Mutating a nanobody against a DUF7674 family protein

The target was a DUF7674 family protein from Paenibacillus.

Target sequence: MKMDIQEVMALLIQACPSYQNRAECYLNDNYEAGEQRLYYLEVADFAEHLFPRLLDQPTNEVKDVFSVVEQMFLEGNEEVRTLLTTGFFESLQNRILACEGLQLSGFEHHLGRLSLGAWRGLIHYWEGRNI

Starting nanobody, numbered sequentially along the chain: QVQLQESGGGLVQAGGSLRLSCAASGTIFNINKMGWYRQAPGKERELVASILSDGITKYADSVKGRFTISRDNAKNTVYLQMNSLKPEDTAVYYCAVRLIRRGGGVRLTDYWGQGTQVTVSS

Predicted structure:
């Protein structure tokens, strides 16, 4: 079956059950019936939930999140890959950079091969933009 | 480890209706996505409709407004209500499900049914 942008949040929630209640609150608080989903904002909210959990020893839940993200890079279309890179990874990177004493390289051990490429590609994009 | 049982196909006059059902049984983890695909003779298999665990649906343009997908999570069953059928809807209809297994890594596995024939006569 083809994987598209509608599946991303469902897969993240299924990999990260601790997000379920926050996800339900987010949808209830930010949308009305029939309203178009704003997936870039939704993955940013997920990144805020996930970030404190990255500061501790890796749990199975954290491993499952980055495992499903890697599969989404492999099987997803260009919209999925872009959402994961400039939505999810960028939100995590911005959050990390806002903390004194944290470096982006310190989080790379969570990432599969395709994810790592996207993560580092995003770093290079921002470095080039700030020349 | 997962079996899909399709039912509800058959022969129907143009303008008629059919309801397809597909029940999943066996070693069931979380079902992330359920869907219906069809393949007409000499054509590639195409998506007809899909439904996610959160209820989000997707339809092929050719069936919008005529077909309705639904799921019963308690029975692990997906339905396709097909109204205003046209001869162009004649195909073998396949049920498909995507399971997600987690715990120290995620595994996504797709299962497919054997197919059920739908024939729409003019």
């Amino acid at each position: 079956m083809k994987m598209d942008i509608q599946e991303v949040m469902a897969l993240l929630i299924q990999a990260c059950p601790s997000y379920q209640n926050r996800a339900e609150c987010y949808l209830n608080d930010n949308y009305e019936a029939g309203e178009q989903r704003l997936y870039y904002l939704e993955v940013a909210d997920f990144a805020e939930h996930l970030f404190p959990r990255l500061l501790d020893q890796p749990t199975n839940e954290v491993k499952d999140v980055f495992s499903v993200v890697e599969q989404m890079f492999l099987e997803g279309n260009e919209e999925v890959r872009t959402l994961l890179t400039t939505g999810f990874f960028e939100s995590l990177q911005n959050r990390i950079l806002a903390c004194e004493g944290l470096q982006l390289s310190g989080f790379e051990h969570h990432l599969g091969r395709l994810s790592l490429g996207a993560w580092r590609g995003l770093i290079h994009y921002w470095e080039g933009r700030n020349i | 480890q997962v079996q899909l049982q399709e039912s509800g196909g058959g022969l129907v006059q143009a303008g008629g209706s059919l309801r397809l059902s597909c029940a999943a049984s066996g070693t069931i983890f979380n079902i992330n996505k359920m869907g219906w695909y069809r393949q007409a003779p000499g054509k590639e298999r195409e998506l007809v409709a899909s439904i996610l665990s959160d209820g989000i649906t997707k339809y092929a343009d050719s069936v919008k407004g005529r077909f309705t997908i639904s799921r019963d999570n308690a029975k692990n069953t997906v339905y396709l209500q097909m109204n205003s059928l046209k001869p162009e809807d004649t195909a073998v209809y396949y049920c498909a499900v995507r399971l997600i297994r987690r715990g120290g890594g995620v595994r996504l596995t797709d299962y497919w049914g054997q197919g059920t024939q739908v024939t729409v006569s003019s």

All structures and binding outcomes here are computed predictions, with no measurements behind them.

Trial 1 made G103A in the binder's CDR3, where the Gly103 backbone hydrogen-bonded to target Asp64. The result was a poorer predicted binder than the starting design. Ala103 made no lasting contact, and neighbouring Gly104 and Gly105 also lost their bonds to Asp64. Glycine allows backbone shapes that other residues resist, and this loop probably needed one.

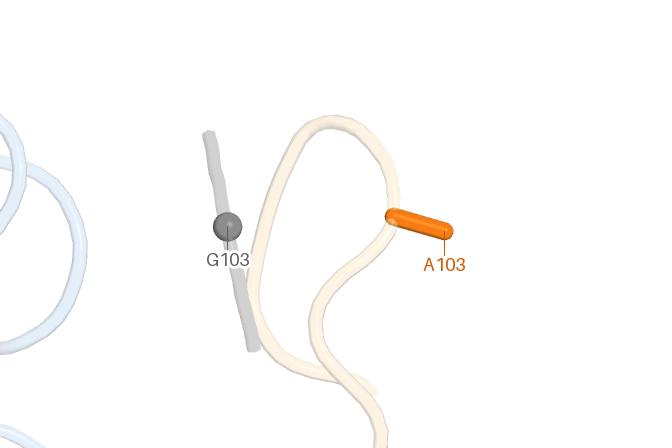
G103A, with no target residue near enough to draw; close-ups show old side chains in gray, new ones in orange and target residues in blue. Each close-up shows one of several predicted models, with close polar atoms joined by dashes; some don't hold up in repeat predictions, and the text doesn't count them.

Trial 2 paired I31Y in CDR1 with D110E in CDR3. Ile31 had grazed target Gln14, while Asp110 lay against target Met1 and hydrogen-bonded to its backbone. The pair gave a poorer predicted binder. Tyr31 bonded to target Glu7 and Gln14 and touched Ala10 and Leu11. Glu110 held Met1 but sat near target Glu75, so charge repulsion may have outweighed the gains, though neither mutation was tested alone.

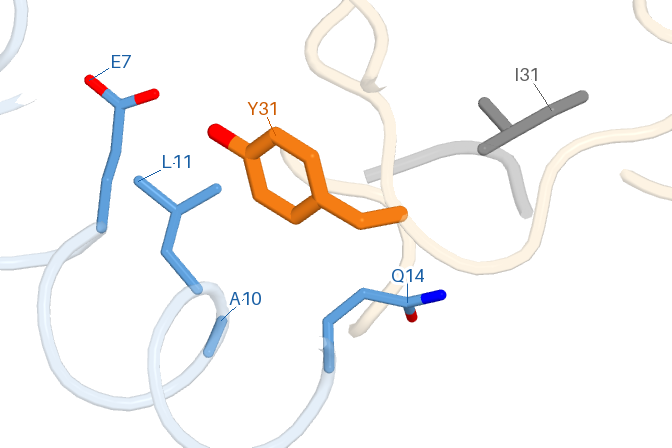
I31Y beside target Glu7, Ala10, Leu11 and Gln14.

In trial 3, G103K and G104L replaced two glycines whose backbones bonded to target Asp64. This was a far poorer predicted binder than the start. Neither new residue held a contact, and binder Gly105 let go of Asp64 too. The loop had probably changed shape, at a cost that new contacts with target Ala15 and Leu11 did not cover.

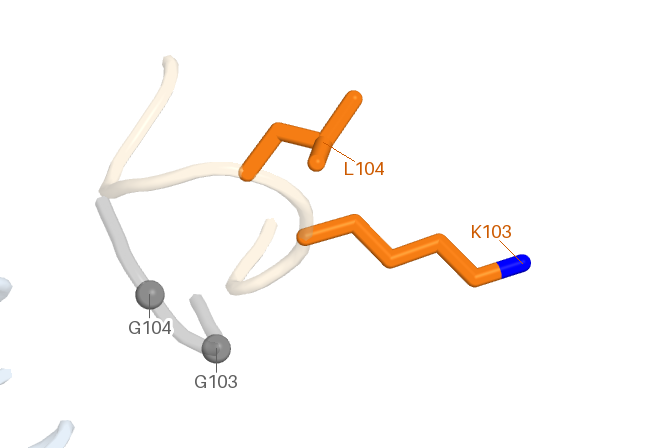
G103K and G104L, with the old binder overlaid on the new pose.

Trial 4 made G104L and G105K, one step along the same Asp64-binding stretch of the nanobody. It too produced a poorer predicted binder. Leu104 found no stable partner, Lys105 only brushed target Ser67, and Gly103 lost its bond to Asp64. The three glycines seemed to work as a unit.

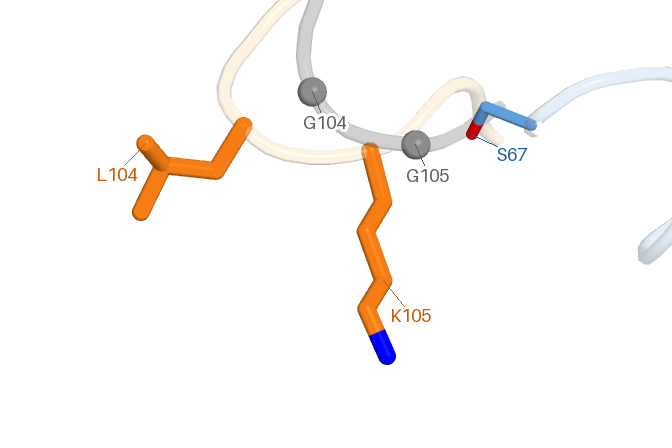
G104L and G105K near target Ser67, with the old binder overlaid on the new pose.

Trial 5 combined I100V and V106S in CDR3. Ile100 had rested on target Gln14, and Val106 against target Asp64, Ser67 and Val68. The variant was a poorer predicted binder. Ser106 added hydrogen bonds to Asp64 and Gln71, but the shorter Val100 scarcely reached target Leu11 and Gln14. Lost packing at position 100 may have cost more than the new bonds supplied.

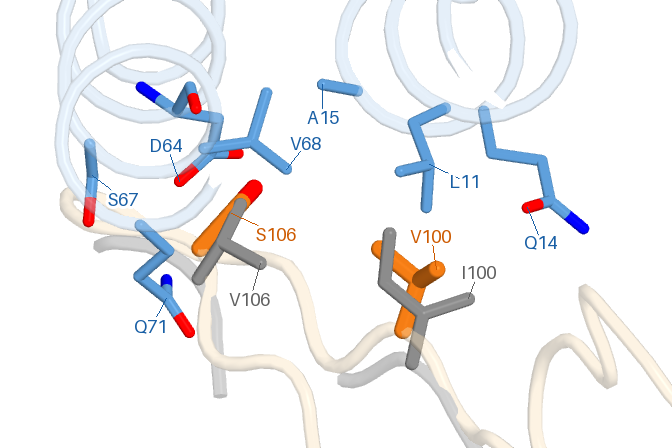
I100V and V106S with target Leu11, Gln14, Asp64, Ser67, Val68 and Gln71.

Trial 6 made I56V in CDR2, where Ile56 leaned on target Gln6. This was a better predicted binder and became the running best, so I56V was carried forward. Val56, one carbon smaller, still leaned on Gln6, and the contacts did not explain the gain.

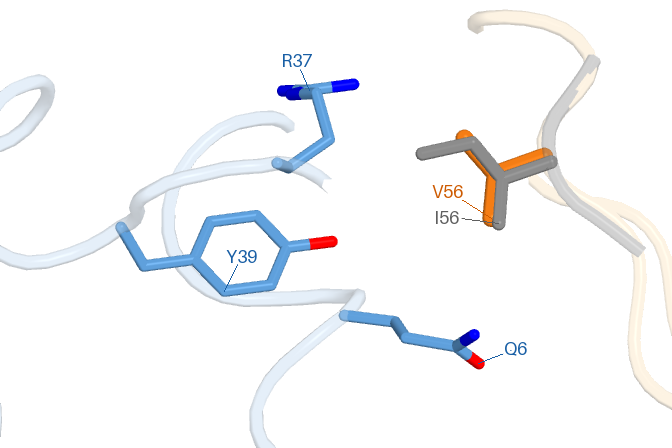
I56V with target Gln6, Arg37 and Tyr39.

Trial 7 introduced G104R, replacing the middle glycine bonded to target Asp64. Compared with the new running best, it was a poorer predicted binder. Arg104 only skimmed Asp64 despite their opposite charges, suggesting that this acid was better served by a close backbone than by a long basic side chain.

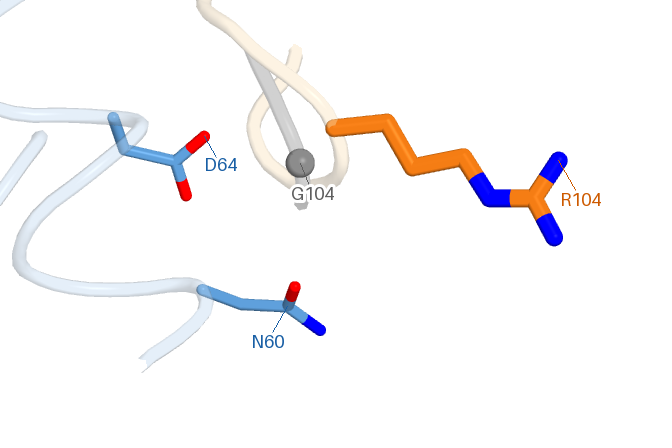
G104R with target Asn60 and Asp64.

Trial 8 tested L108F in CDR3, where Leu108 sat against target Leu11 and Gln71. A far poorer predicted binder resulted. Phe108 kept those partners and added target Met3 and Val68, but binder Arg102 lost a salt bridge to target Asp64. The larger, stiffer ring may have displaced the loop even as it touched more surface.

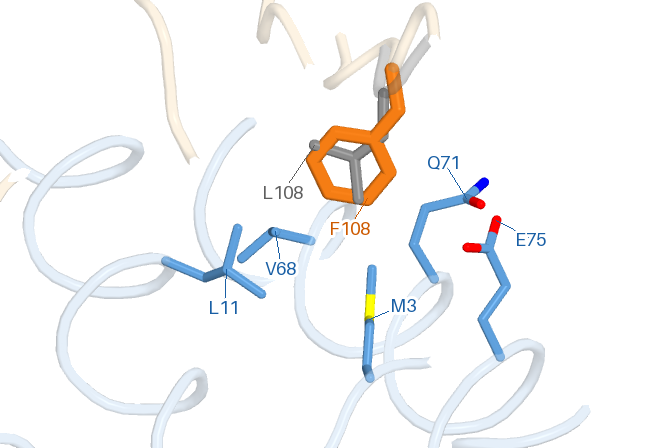
L108F among target Met3, Leu11, Val68, Gln71 and Glu75.

Trial 9 brought together I100T and D110S, at residues that contacted target Gln14 and Met1 respectively. This design was a far poorer predicted binder. Thr100 hydrogen-bonded to Gln14, while Ser110 hardly reached Met1. Binder Lys33 lost its bond to the target's Lys2 backbone, and Gly103 and Gly104 lost theirs to Asp64. The pair seemed to loosen separate parts of the interface, with each mutation's share unclear.

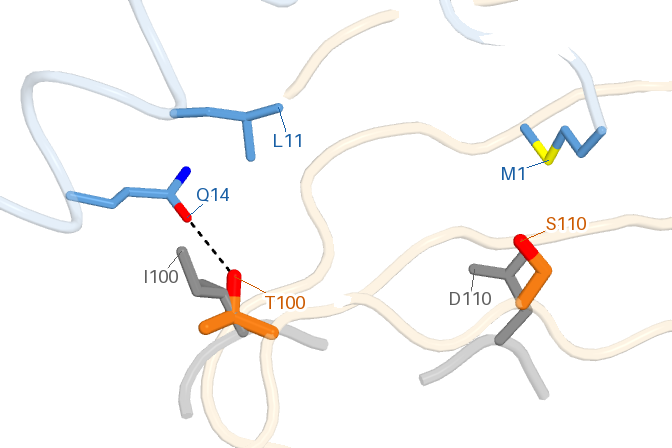
I100T and D110S with target Met1, Leu11 and Gln14.

Trial 10 took G104L on its own, again at a backbone link to target Asp64. It yielded a poorer predicted binder. Leu104 made only glancing contact with target Asn60 and Asp64. Since a greasy and a charged replacement both lost the hydrogen bond, the likely problem was the loss of glycine itself.

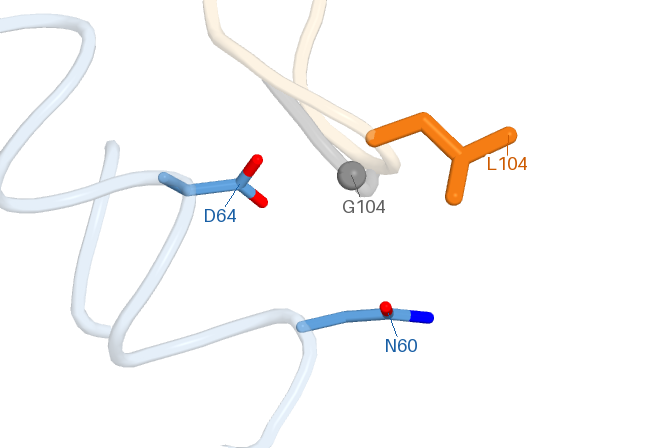
G104L with target Asn60 and Asp64.

Trial 11 joined K33N in CDR1 to D54I in CDR2. Lys33 had formed a salt bridge with target Glu7, touched Met1 and bonded to the Lys2 backbone, whereas Asp54 just grazed target Ala10. The outcome was a far poorer predicted binder, which could not be placed reliably on the target. Losing lysine's charge and reach was the likelier cause, although the two mutations were not separated.

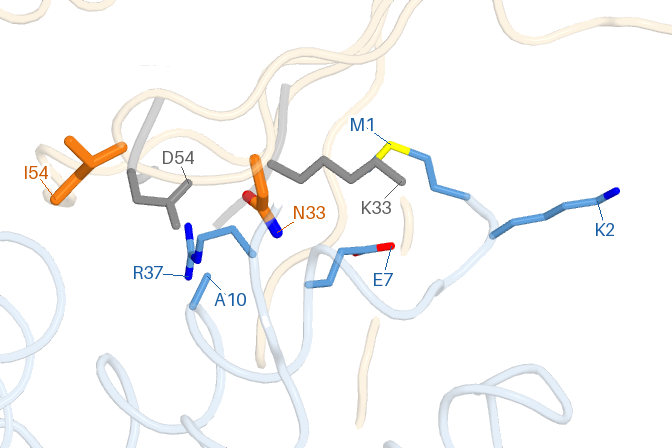
K33N and D54I laid onto the earlier design's pose, with target Met1, Lys2, Glu7, Ala10 and Arg37.

Trial 12 made N32K in CDR1, where Asn32 touched target Leu11 and hydrogen-bonded to Gln14. This was also a far poorer predicted binder. Its position on the target was too uncertain for contacts to be read. Possibly a long, charged side chain could not fit beside the hydrophobic Leu11.

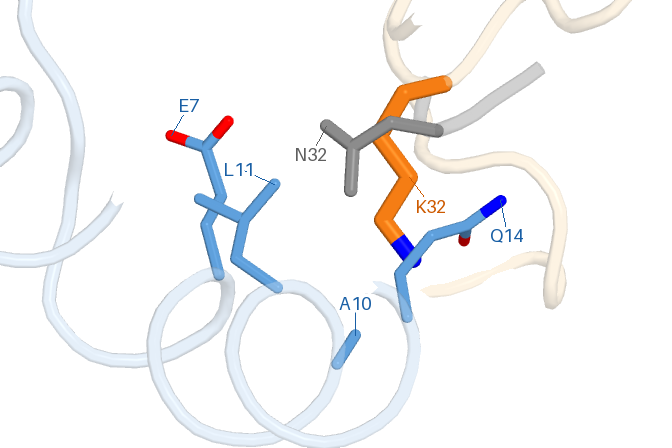
N32K with target Glu7, Ala10, Leu11 and Gln14.

In trial 13, D110G removed the side chain that bonded to the backbone of target Met1. The variant was a comparable predicted binder, and the running best stayed unchanged. Gly110 had no lasting contact, and binder Lys33 and Arg98 lost their bonds to the target's N-terminal backbone, while Arg102 gained contact with target Ala15. Those bonds were apparently dispensable, or their loss was offset.

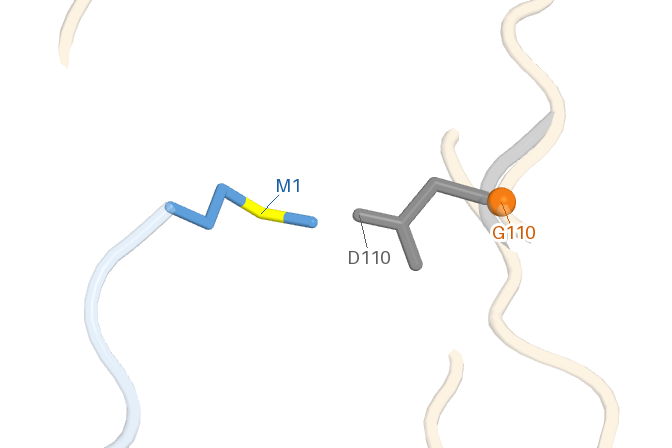
D110G beside target Met1.

Trial 14 tried V106L. Val106 lay against target Asp64, Ser67 and Val68, with backbone bonds to Ser67 and Gln71. The mutation made for a poorer predicted binder. Leu106 kept those bonds and reached target Ala15, but binder Arg102 left target Pro17, and Gly103 and Gly104 released Asp64. The extra bulk probably pushed the glycine stretch away.

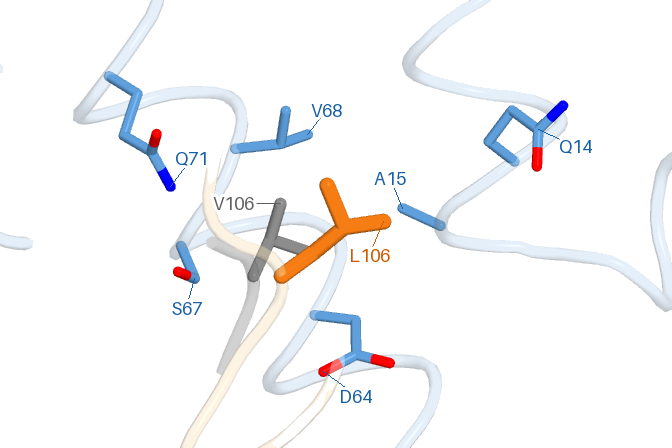
V106L with target Ala15, Asp64, Ser67, Val68 and Gln71.

Trial 15 combined I100L with V106S, changing the isoleucine on target Gln14 and the valine on target Asp64, Ser67 and Val68. It gave a better predicted binder and a new running best. Leu100 kept Gln14 and also reached target Ala15 and Val68. Ser106 hydrogen-bonded to the backbones of Asp64 and Val68, and its own backbone bonded to Asp64 and Gln71. Binder Asn32 lost its bond to Gln14, and Arg102 its salt bridge to Asp64, so losing that bridge probably did not by itself explain trial 8. The contrast with trial 5 suggested that leucine's reach mattered, although that trial lacked I56V and serine's own contribution was never isolated.

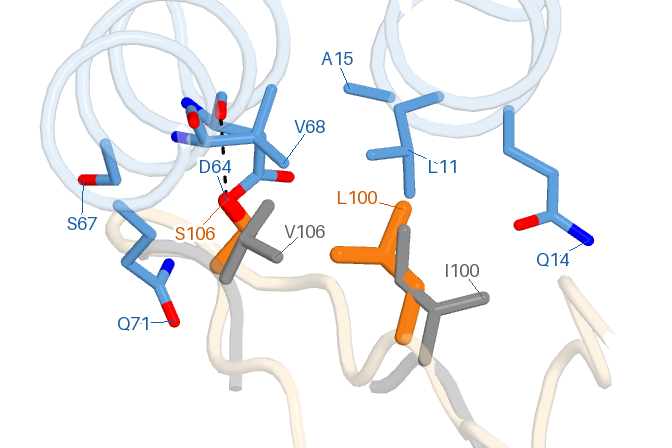
I100L and V106S with target Gln14, Ala15, Asp64, Val68 and Gln71.

The best design overall carried I56V, I100L and V106S. It was a better predicted binder than the start, with a confidently modelled interface.

Final sequence: QVQLQESGGGLVQAGGSLRLSCAASGTIFNINKMGWYRQAPGKERELVASILSDGVTKYADSVKGRFTISRDNAKNTVYLQMNSLKPEDTAVYYCAVRLLRRGGGSRLTDYWGQGTQVTVSS

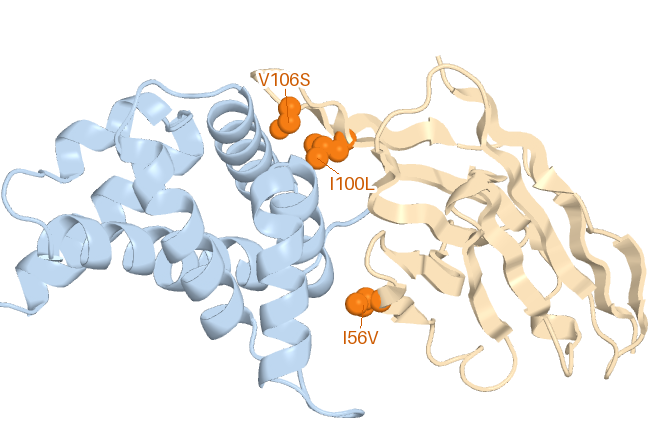
The final complex, with the target in pale blue, the binder in pale orange and the I56V, I100L and V106S side chains as orange spheres.

The predictions favored a binder that engaged both the target's N-terminal region and its helix from Asp64 to Gln71. In the first region, binder Lys33 and Arg98 supplied positive charge for target Glu7, as Lys58 did for Asp4. Binder Tyr37 and Trp112 flanked target Met1, a compact Asn32 sat by target Leu11, and valine was preferred to isoleucine at position 56, against target Gln6. Along the helix, the predictions favored glycines at binder positions 103 to 105 offering their backbones to Asp64, leucine at 100 paired with a small, hydrogen-bonding serine at 106, and leucine at 108.

They disfavored side chains in the glycine stretch, extra bulk at 106 or 108, and lysine at 32. Shortening residue 100, replacing Lys33 and placing glutamate at 110 near target Glu75 also appeared in poorer predicted binders, though only alongside other mutations. Position 110 tolerated glycine, and added contacts were no guarantee of a better predicted binder.